Minibinder design against a bacterial dienelactone hydrolase domain-containing protein

The binder covers an exposed strand near the C-terminus of this dienelactone hydrolase domain-containing protein, along with the loop that follows and one face of a neighbouring helix. All structures and effects on binding described here come from a structure prediction model, so they are plausible estimates rather than measurements.

Target sequence: MAGKKSPGVRSSSVRFGSGITAFRALPKAKASRPAVILLHERYGIVRHTKDLTLKLAQAGYVGLAPDLFSRFTGDKKALQKGDVRVEPKDDEVIQDLGEAIDYLRKLEAVDSSRIAVVGICQTGRHSLLLTAHRKDLSSCIVYFGAVGGKEWATDEFRPEPIESLISKLSCPLLGVFGEADHIISVDDVLRFRACLEKEKKSYHVRIYRDAPHGWLNDTMPGRYRKEQAIDAWKLLLSFLKKTFGNGWDRSRILWTFESDFSPEYDFKKNVRRE

Starting binder: MSETLRGRAIELYVRYVRAYRRGDAAEAERAYRELRRALARVERESTVDLTVRFRDPATGRLLVARSRGR

Folding the sequences together gives this model.
Amino acid sequence: MAGKKSPGVRSSSVRFGSGITAFRALPKAKASRPAVILLHERYGIVRHTKDLTLKLAQAGYVGLAPDLFSRFTGDKKALQKGDVRVEPKDDEVIQDLGEAIDYLRKLEAVDSSRIAVVGICQTGRHSLLLTAHRKDLSSCIVYFGAVGGKEWATDEFRPEPIESLISKLSCPLLGVFGEADHIISVDDVLRFRACLEKEKKSYHVRIYRDAPHGWLNDTMPGRYRKEQAIDAWKLLLSFLKKTFGNGWDRSRILWTFESDFSPEYDFKKNVRRE
Amino acid sequence: MSETLRGRAIELYVRYVRAYRRGDAAEAERAYRELRRALARVERESTVDLTVRFRDPATGRLLVARSRGR
Repeated sequence: MAGKKSPGVRSSSVRFGSGITAFRALPKAKASRPAVILLHERYGIVRHTKDLTLKLAQAGYVGLAPDLFSRFTGDKKALQKGDVRVEPKDDEVIQDLGEAIDYLRKLEAVDSSRIAVVGICQTGRHSLLLTAHRKDLSSCIVYFGAVGGKEWATDEFRPEPIESLISKLSCPLLGVFGEADHIISVDDVLRFRACLEKEKKSYHVRIYRDAPHGWLNDTMPGRYRKEQAIDAWKLLLSFLKKTFGNGWDRSRILWTFESDFSPEYDFKKNVRRE
Repeated sequence: MSETLRGRAIELYVRYVRAYRRGDAAEAERAYRELRRALARVERESTVDLTVRFRDPATGRLLVARSRGR
């Protein structure tokens, strides 16, 4: 099921740096291509992660999904089921993603000047973290992550509040969120947008109606929202095309805010089911 | 400075939709009028490149304001 389902797309498990494992998907194209680092959700690398990475390769990008839980030595199956939660430390994530970028830059298939990062849920913070600490990423993408209340404070795992990360953001940001997200509220998204504007950072923010937390993940039918997920993927690909090419004017500050809300949303529909 | 006025359109939209959803007709009407004025100001007065696109829950139509800043 996972792996090589698409014509001409090749995938493999790889290892690099200090022992970081990753799922890699190479596009059909022979020429060097932009690369997209796809950060997994709280479950680590699971089928959904591999499917999204393959979709990036189907779109003509080199996809790499590093395992940000490579240091975790406990029960990986419990982690993948969501019975255990792992909190990576910011400094370890910066180091591991630096090694992932080094790996990508050595591949002949990769155009080393065009690398983007996509964070999802828990790892939404880490896409922002990477692009705050480095200046060599083309864009930062966040799917329903990074902006909840805890991100504005600090702790031992997250010593920098999100306001500080936003002040250092080095590239355009795409933020994609759900109206019905019980973890990341619309007010959280508005606070995030206001901070991006205060810090003069270019963004595209989209809020989808009827979308709970995790609406992109088709392995969770109670949360999955097919129409929104398809549209958000098209939005991602459009954003990547612009920011990897000349379609995004980096000499100007660009702000795009899009939202549609359901007039009647039943929050009881926000259930996790297998 | 003018950018803080543009942020108001987004916040007014959220106010409008929330009032509409809960059936508070007086607040929804007030928020909608303020939103329309704010969107018109975005188009006239913005100093940044800005696009906002909002779905109106009452009509299903898109409320759009765009500007190309200086």

Residues numbered up to 70 below belong to the binder, and all higher numbers to the target. At the start, the binder's first strand pairs with the target's through backbone hydrogen bonds from Asp49, Thr51, Arg53 and Arg55 to Trp255, Phe257 and Ser259. Its first helix lies alongside, reaching from Arg193 to the loop around Phe261. Each candidate is built on the current lead, initially this design, and compared with it.

Candidate 1. V52A shortens a binder strand residue that only grazes the target's Phe257. Computed binding goes down sharply, and the mutation is dropped. The model cannot place the binder reliably. So slight a contact hardly explains this; valine may help by favoring strand geometry or supporting the binder's fold.

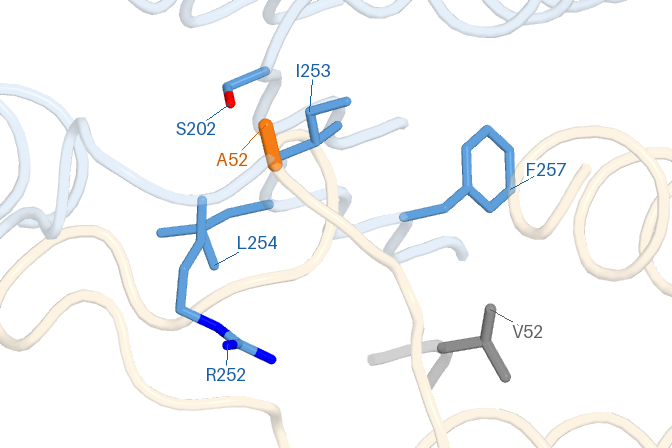
V52A overlaid on the starting pose near Leu254 and Phe257, with the old side chain gray, the new one orange and target residues blue. These views use one predicted model apiece and draw its polar contacts as dashes; the text counts only contacts that most of the models share.

Candidate 2. I10Y changes a first-helix residue that rests against the target's Arg193 and Phe257. Predicted affinity is much higher, and this becomes the current lead. The pose shifts, and Tyr10 lies against Val186, Leu190, Ile207, Phe257 and Ser259, probably covering more of this largely hydrophobic patch. The binder's Thr4 gains a hydrogen bond to Arg193 and Val48 reaches Ile253, while Arg18 loses its salt bridge to Asp187.

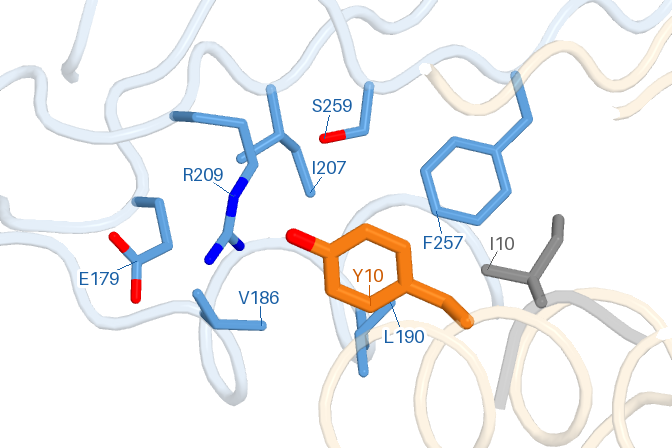
I10Y with target residues Val186, Leu190, Ile207, Phe257 and Ser259.

Candidate 3. E3D, V17M, L50K and R68Y come together. Glu3 has no lasting contact, helix residue Val17 touches Arg209, strand residue Leu50 rests on Trp255, and Arg68 sits near the like-charged Arg252. The set is predicted to be strongly deleterious and is discarded. No dependable pose emerges. A charge beside Trp255 or a longer side chain at 17 could be responsible, but the effects cannot be separated.

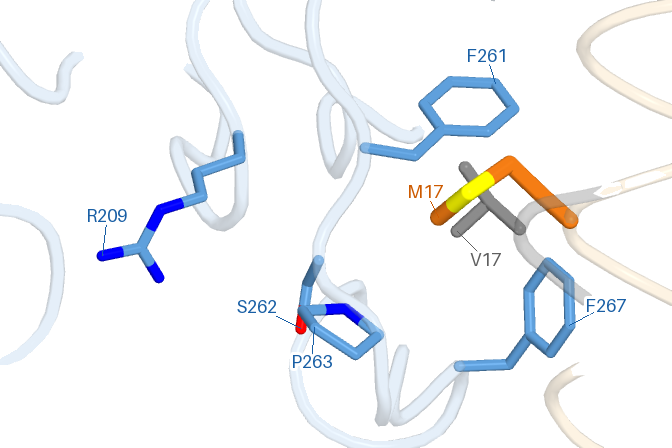
V17M with target residues Arg209, Phe261 and Pro263.

Candidate 4. R6S replaces a first-helix arginine that forms a salt bridge with Glu197, leans on Trp255 and lies close to the positive Arg193. The change is predicted to be neutral, so the current lead stays. Ser6 hydrogen-bonds to Arg193 and Glu197. These bonds and the relief of repulsion plausibly offset the lost salt bridge and packing.

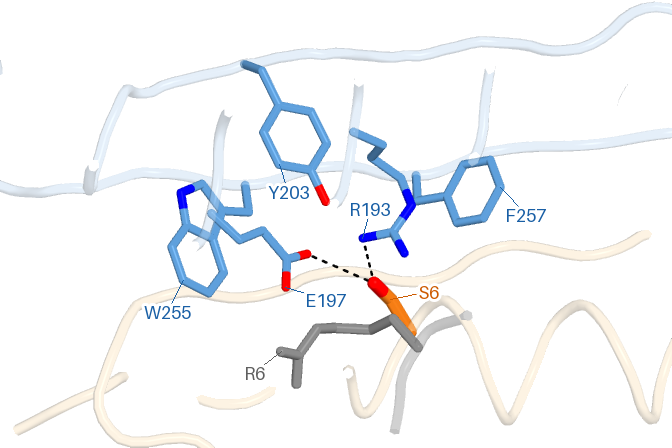
R6S with target residues Arg193, Glu197 and Trp255.

Candidate 5. Y20F, R21Q, D49Y and R70E are combined. On the helix, Tyr20 brushes Lys268 and Arg21 is near Arg209, while terminal Arg70 has no stable partner. Asp49 pairs with the target strand, touches Leu254 and forms a salt bridge with Arg252. Predicted affinity is far lower, and none is kept. The binder's placement becomes uncertain. Losing the Asp49 salt bridge is a plausible cause, though it is not tested alone.

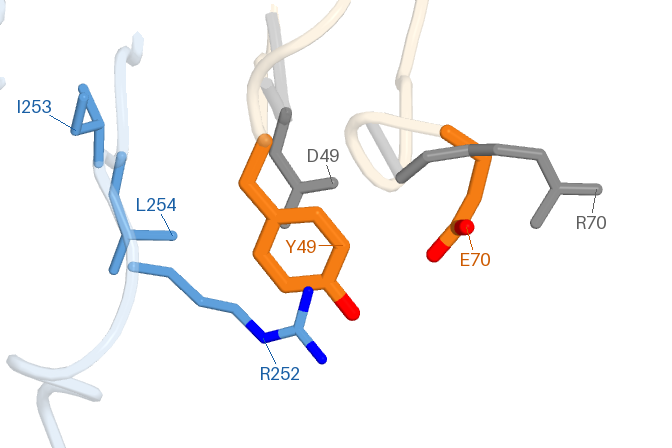
D49Y and R70E with target residues Arg252, Ile253 and Leu254.

Candidate 6. V17L enlarges the helix residue that touches the target's Arg209. Computed binding goes down steeply, and valine stays. Leu17 meets Phe261 instead and Val14 reaches Phe267, but the Thr4–Arg193 hydrogen bond and Tyr10–Ile207 contact disappear. The extra bulk may nudge the helix and loosen its other end.

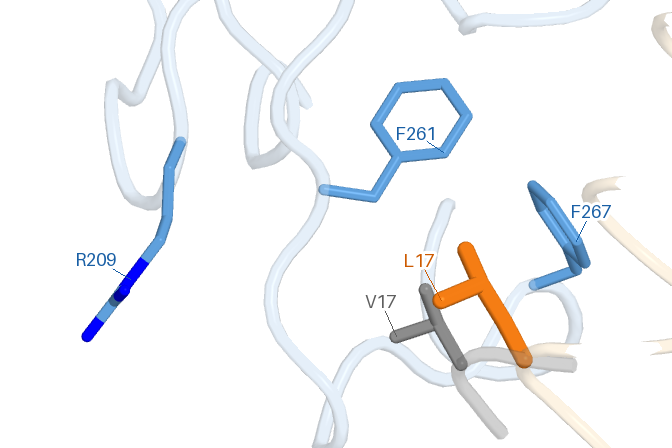
V17L with target residues Arg209, Phe261 and Phe267.

Candidate 7. R6E, Y20Q, R55E and R68E reverse three charges and replace the tyrosine beside Lys268. Arg6 and Arg55 form salt bridges with Glu197 and Asp260 respectively, and Arg68 is near Arg252. Together they are predicted to be highly deleterious and are set aside. Glu6, Glu55 and Glu68 form salt bridges with Arg193, Arg209 and Arg252 respectively, while Gln20 has no steady partner. However, Glu6 now sits near Glu197 and Glu55 near Asp260, so repulsion may cancel the gains.

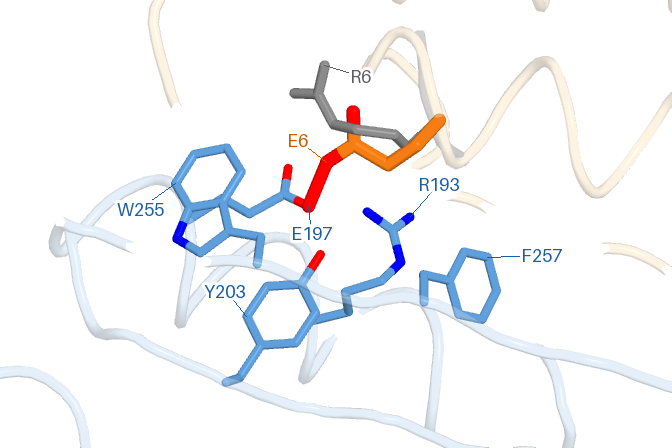
R6E with target residues Arg193, Glu197 and Trp255.

Candidate 8. G7W, Y10S, Y20E and R68W alter the first helix and the tail. Gly7 and Tyr20 lightly touch Arg193 and Lys268, Tyr10 covers the Leu190 patch, and Arg68 neighbours Arg252. Computed binding goes down a long way, leaving the current lead in place. The model settles on no trustworthy arrangement. Serine probably leaves the patch bare and tryptophan may crowd the target helix, although neither is isolated.

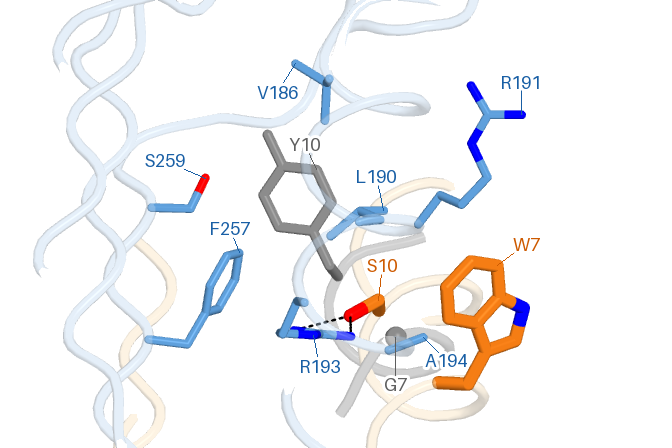
Y10S and G7W with target residues Leu190, Arg193, Ala194 and Phe257.

Candidate 9. R68E alone reverses the charge of the binder tail residue near the target's Arg252. Predicted affinity is much lower, and Arg68 is retained. Glu68 makes no persistent contact, despite its salt bridge in candidate 7. The contacts do not explain the loss, but this mutation could account for much of that earlier result.

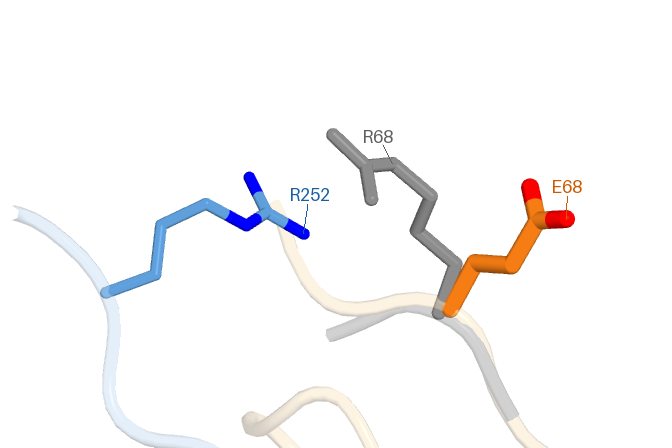
R68E with the target's Arg252.

Candidate 10. R6K swaps one positive side chain for another beside the target's Arg193, Glu197 and Trp255. It is predicted to be strongly deleterious and is not adopted. Lys6 keeps the same contacts, yet the Thr4–Arg193 and Tyr10–Ile207 contacts vanish, as they do with V17L. Since serine is tolerated here, a small shift of the helix seems likelier than a specific need for arginine.

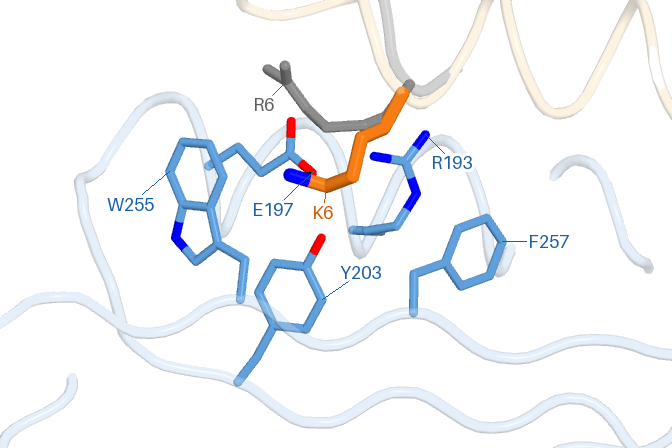
R6K with target residues Arg193, Glu197 and Trp255.

Candidate 11. Y20D, R53Y, F54N and R55M change the tyrosine near Lys268 and a run of the pairing strand. Arg53 and Arg55 form salt bridges with Glu258 and Asp260, and Phe54 lies along Phe257, Glu258 and Ser259. Computed binding goes down heavily, and the set is rejected. No convincing complex is predicted. Removing the salt bridges and aromatic packing together probably undermines the strand pairing.

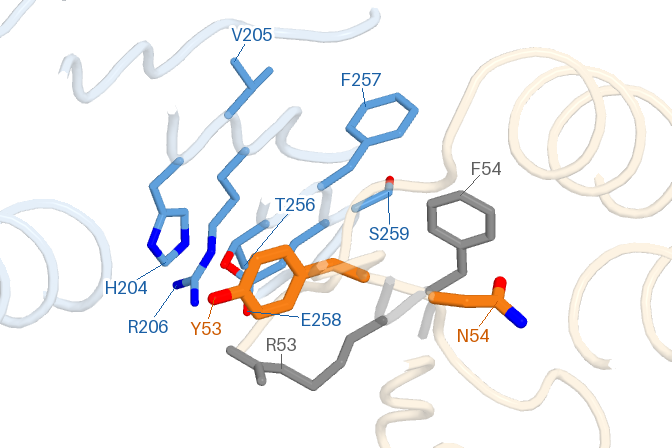
R53Y and F54N overlaid on the current lead's pose beside target residues Phe257, Glu258 and Ser259.

Candidate 12. Y10F removes the hydroxyl from the binder ring that spans Val186, Leu190, Ile207, Phe257 and Ser259. Predicted affinity is far lower, so tyrosine remains. Phe10 touches Leu190, Arg193 and Phe257, much like the original isoleucine. The hydroxyl may help hold the ring toward Val186 and Ile207, though no hydrogen bond is evident.

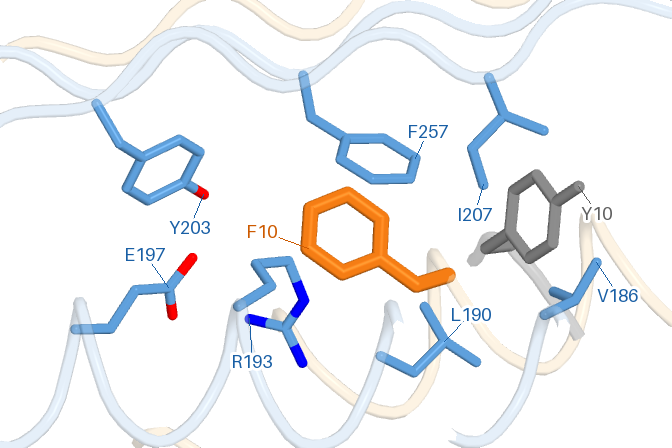
Y10F with target residues Val186, Leu190, Arg193, Ile207 and Phe257.

Candidate 13. Y10I, E34A, L50R and R61S are made together. Tyr10 covers the hydrophobic patch and Leu50 rests on Trp255, while Glu34 and Arg61 have no regular target contact. Computed binding goes down, and the current lead stands. In a shifted pose, Ile10 touches Arg193 and Phe257. Arg50 stays on Trp255 and forms a salt bridge with Glu197, but is close to Arg193. The binder's Val14 reaches Val186 and Leu190 and Glu11 pairs with Arg193, perhaps partly compensating for the lost ring and Thr4 hydrogen bond.

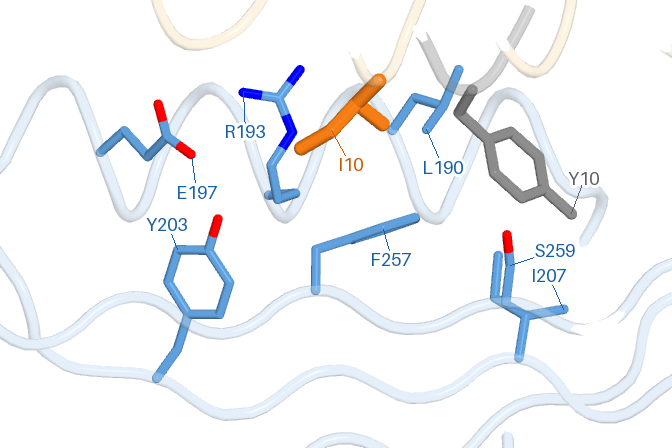
Y10I with target residues Leu190, Arg193, Ile207 and Phe257.

Candidate 14. T4A, R6Y, Y13R and P57N affect both ends of the interface. Thr4 hydrogen-bonds to Arg193, Arg6 pairs with Glu197, Tyr13 touches Ser259, and loop residue Pro57 touches Phe267. The combination is predicted to be very deleterious and is left behind. The pose moves, with Arg13 and Asn57 adding hydrogen bonds along Ser259 to Ser262. Ala4 loses contact, Tyr6 merely packs against Glu197 and Trp255, Tyr10 leaves Val186 and Ile207, and Arg55 loses its salt bridge. The gains at the target loop apparently cannot repay these losses.

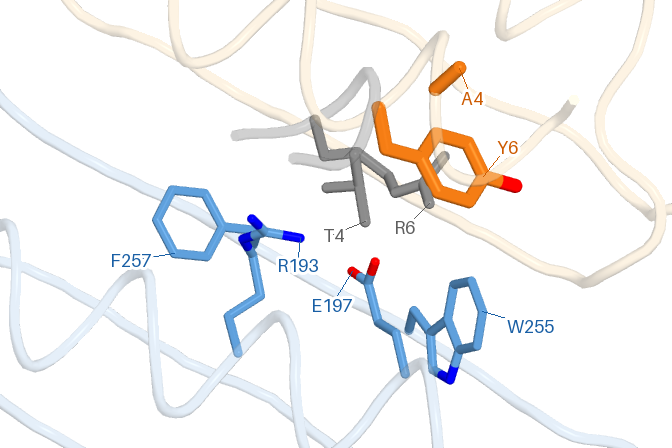
R6Y and T4A with target residues Arg193, Glu197 and Trp255.

Candidate 15. R6S, G7S, Y10I and L50I are combined. Arg6 pairs with Glu197, Gly7 skims Arg193, Tyr10 covers the Leu190 patch, and Leu50 rests on Trp255. Predicted affinity is higher, and all four are carried forward. The pose shifts so that Thr4, Ser6 and Ser7 hydrogen-bond to Glu197, with Ser7 also bonding to Arg193. Ile10 meets Leu190, Arg193 and Phe257, Ile50 and Thr4 lie against Trp255, and Arg18 regains Asp187. The polar network may make tyrosine unnecessary, but no single mutation can be credited; R6S alone is neutral.

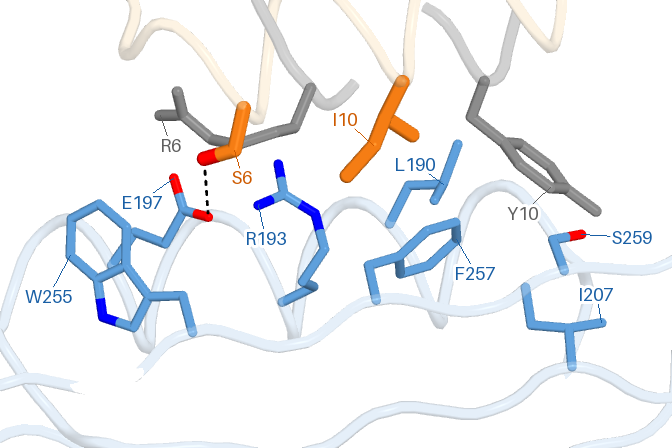
Y10I and R6S with target residues Leu190, Arg193, Glu197 and Phe257.

Candidate 15 is the best design overall, with a confidently modelled interface and far higher predicted affinity than the start. Since position 10 is isoleucine again, its net mutations are R6S, G7S and L50I.

Final binder: MSETLSSRAIELYVRYVRAYRRGDAAEAERAYRELRRALARVERESTVDITVRFRDPATGRLLVARSRGR

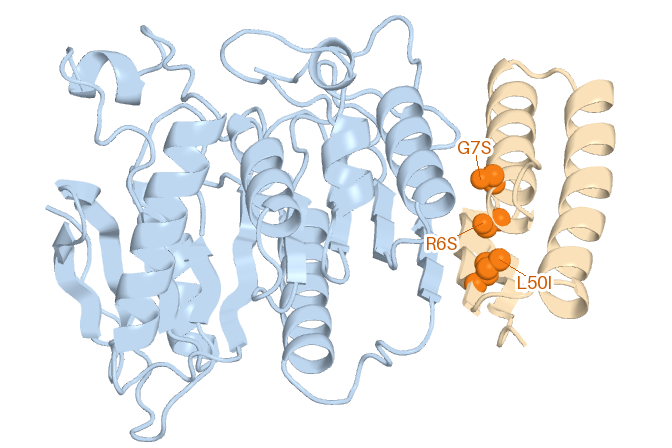
The final complex, with the target pale blue, the binder pale orange and side chains that differ from the start as orange spheres.

Against this target, the predictions favor a binder strand paired with the target's Ile253 to Ser259. Binder Asp49 faces Arg252, Arg53 faces Glu258 and Arg55 lies beside Asp260. Aliphatic side chains at 48 and 50 cover Trp255, Phe54 covers Phe257, and valine is preferred to alanine at 52.

On the binder helix, the predictions favor small hydroxyl side chains at 4, 6 and 7 toward the target's Glu197 and Arg193. Position 10 needs to cover Leu190 and Phe257: tyrosine does best when varied alone, while isoleucine suits the design with both serines and Ile50. Further along, Tyr13 and a compact Val17 meet Phe261, Tyr20 meets Pro263, and Arg18 and Arg21 pair with Asp187 and Glu179.

In the Tyr10 background, the predictions argue against Lys6, Phe10, Leu17 and Glu68, each costly alone. They also discourage, less specifically, replacing several strand side chains at once or adding a charge that has both an opposite and a like charge as neighbours on the target.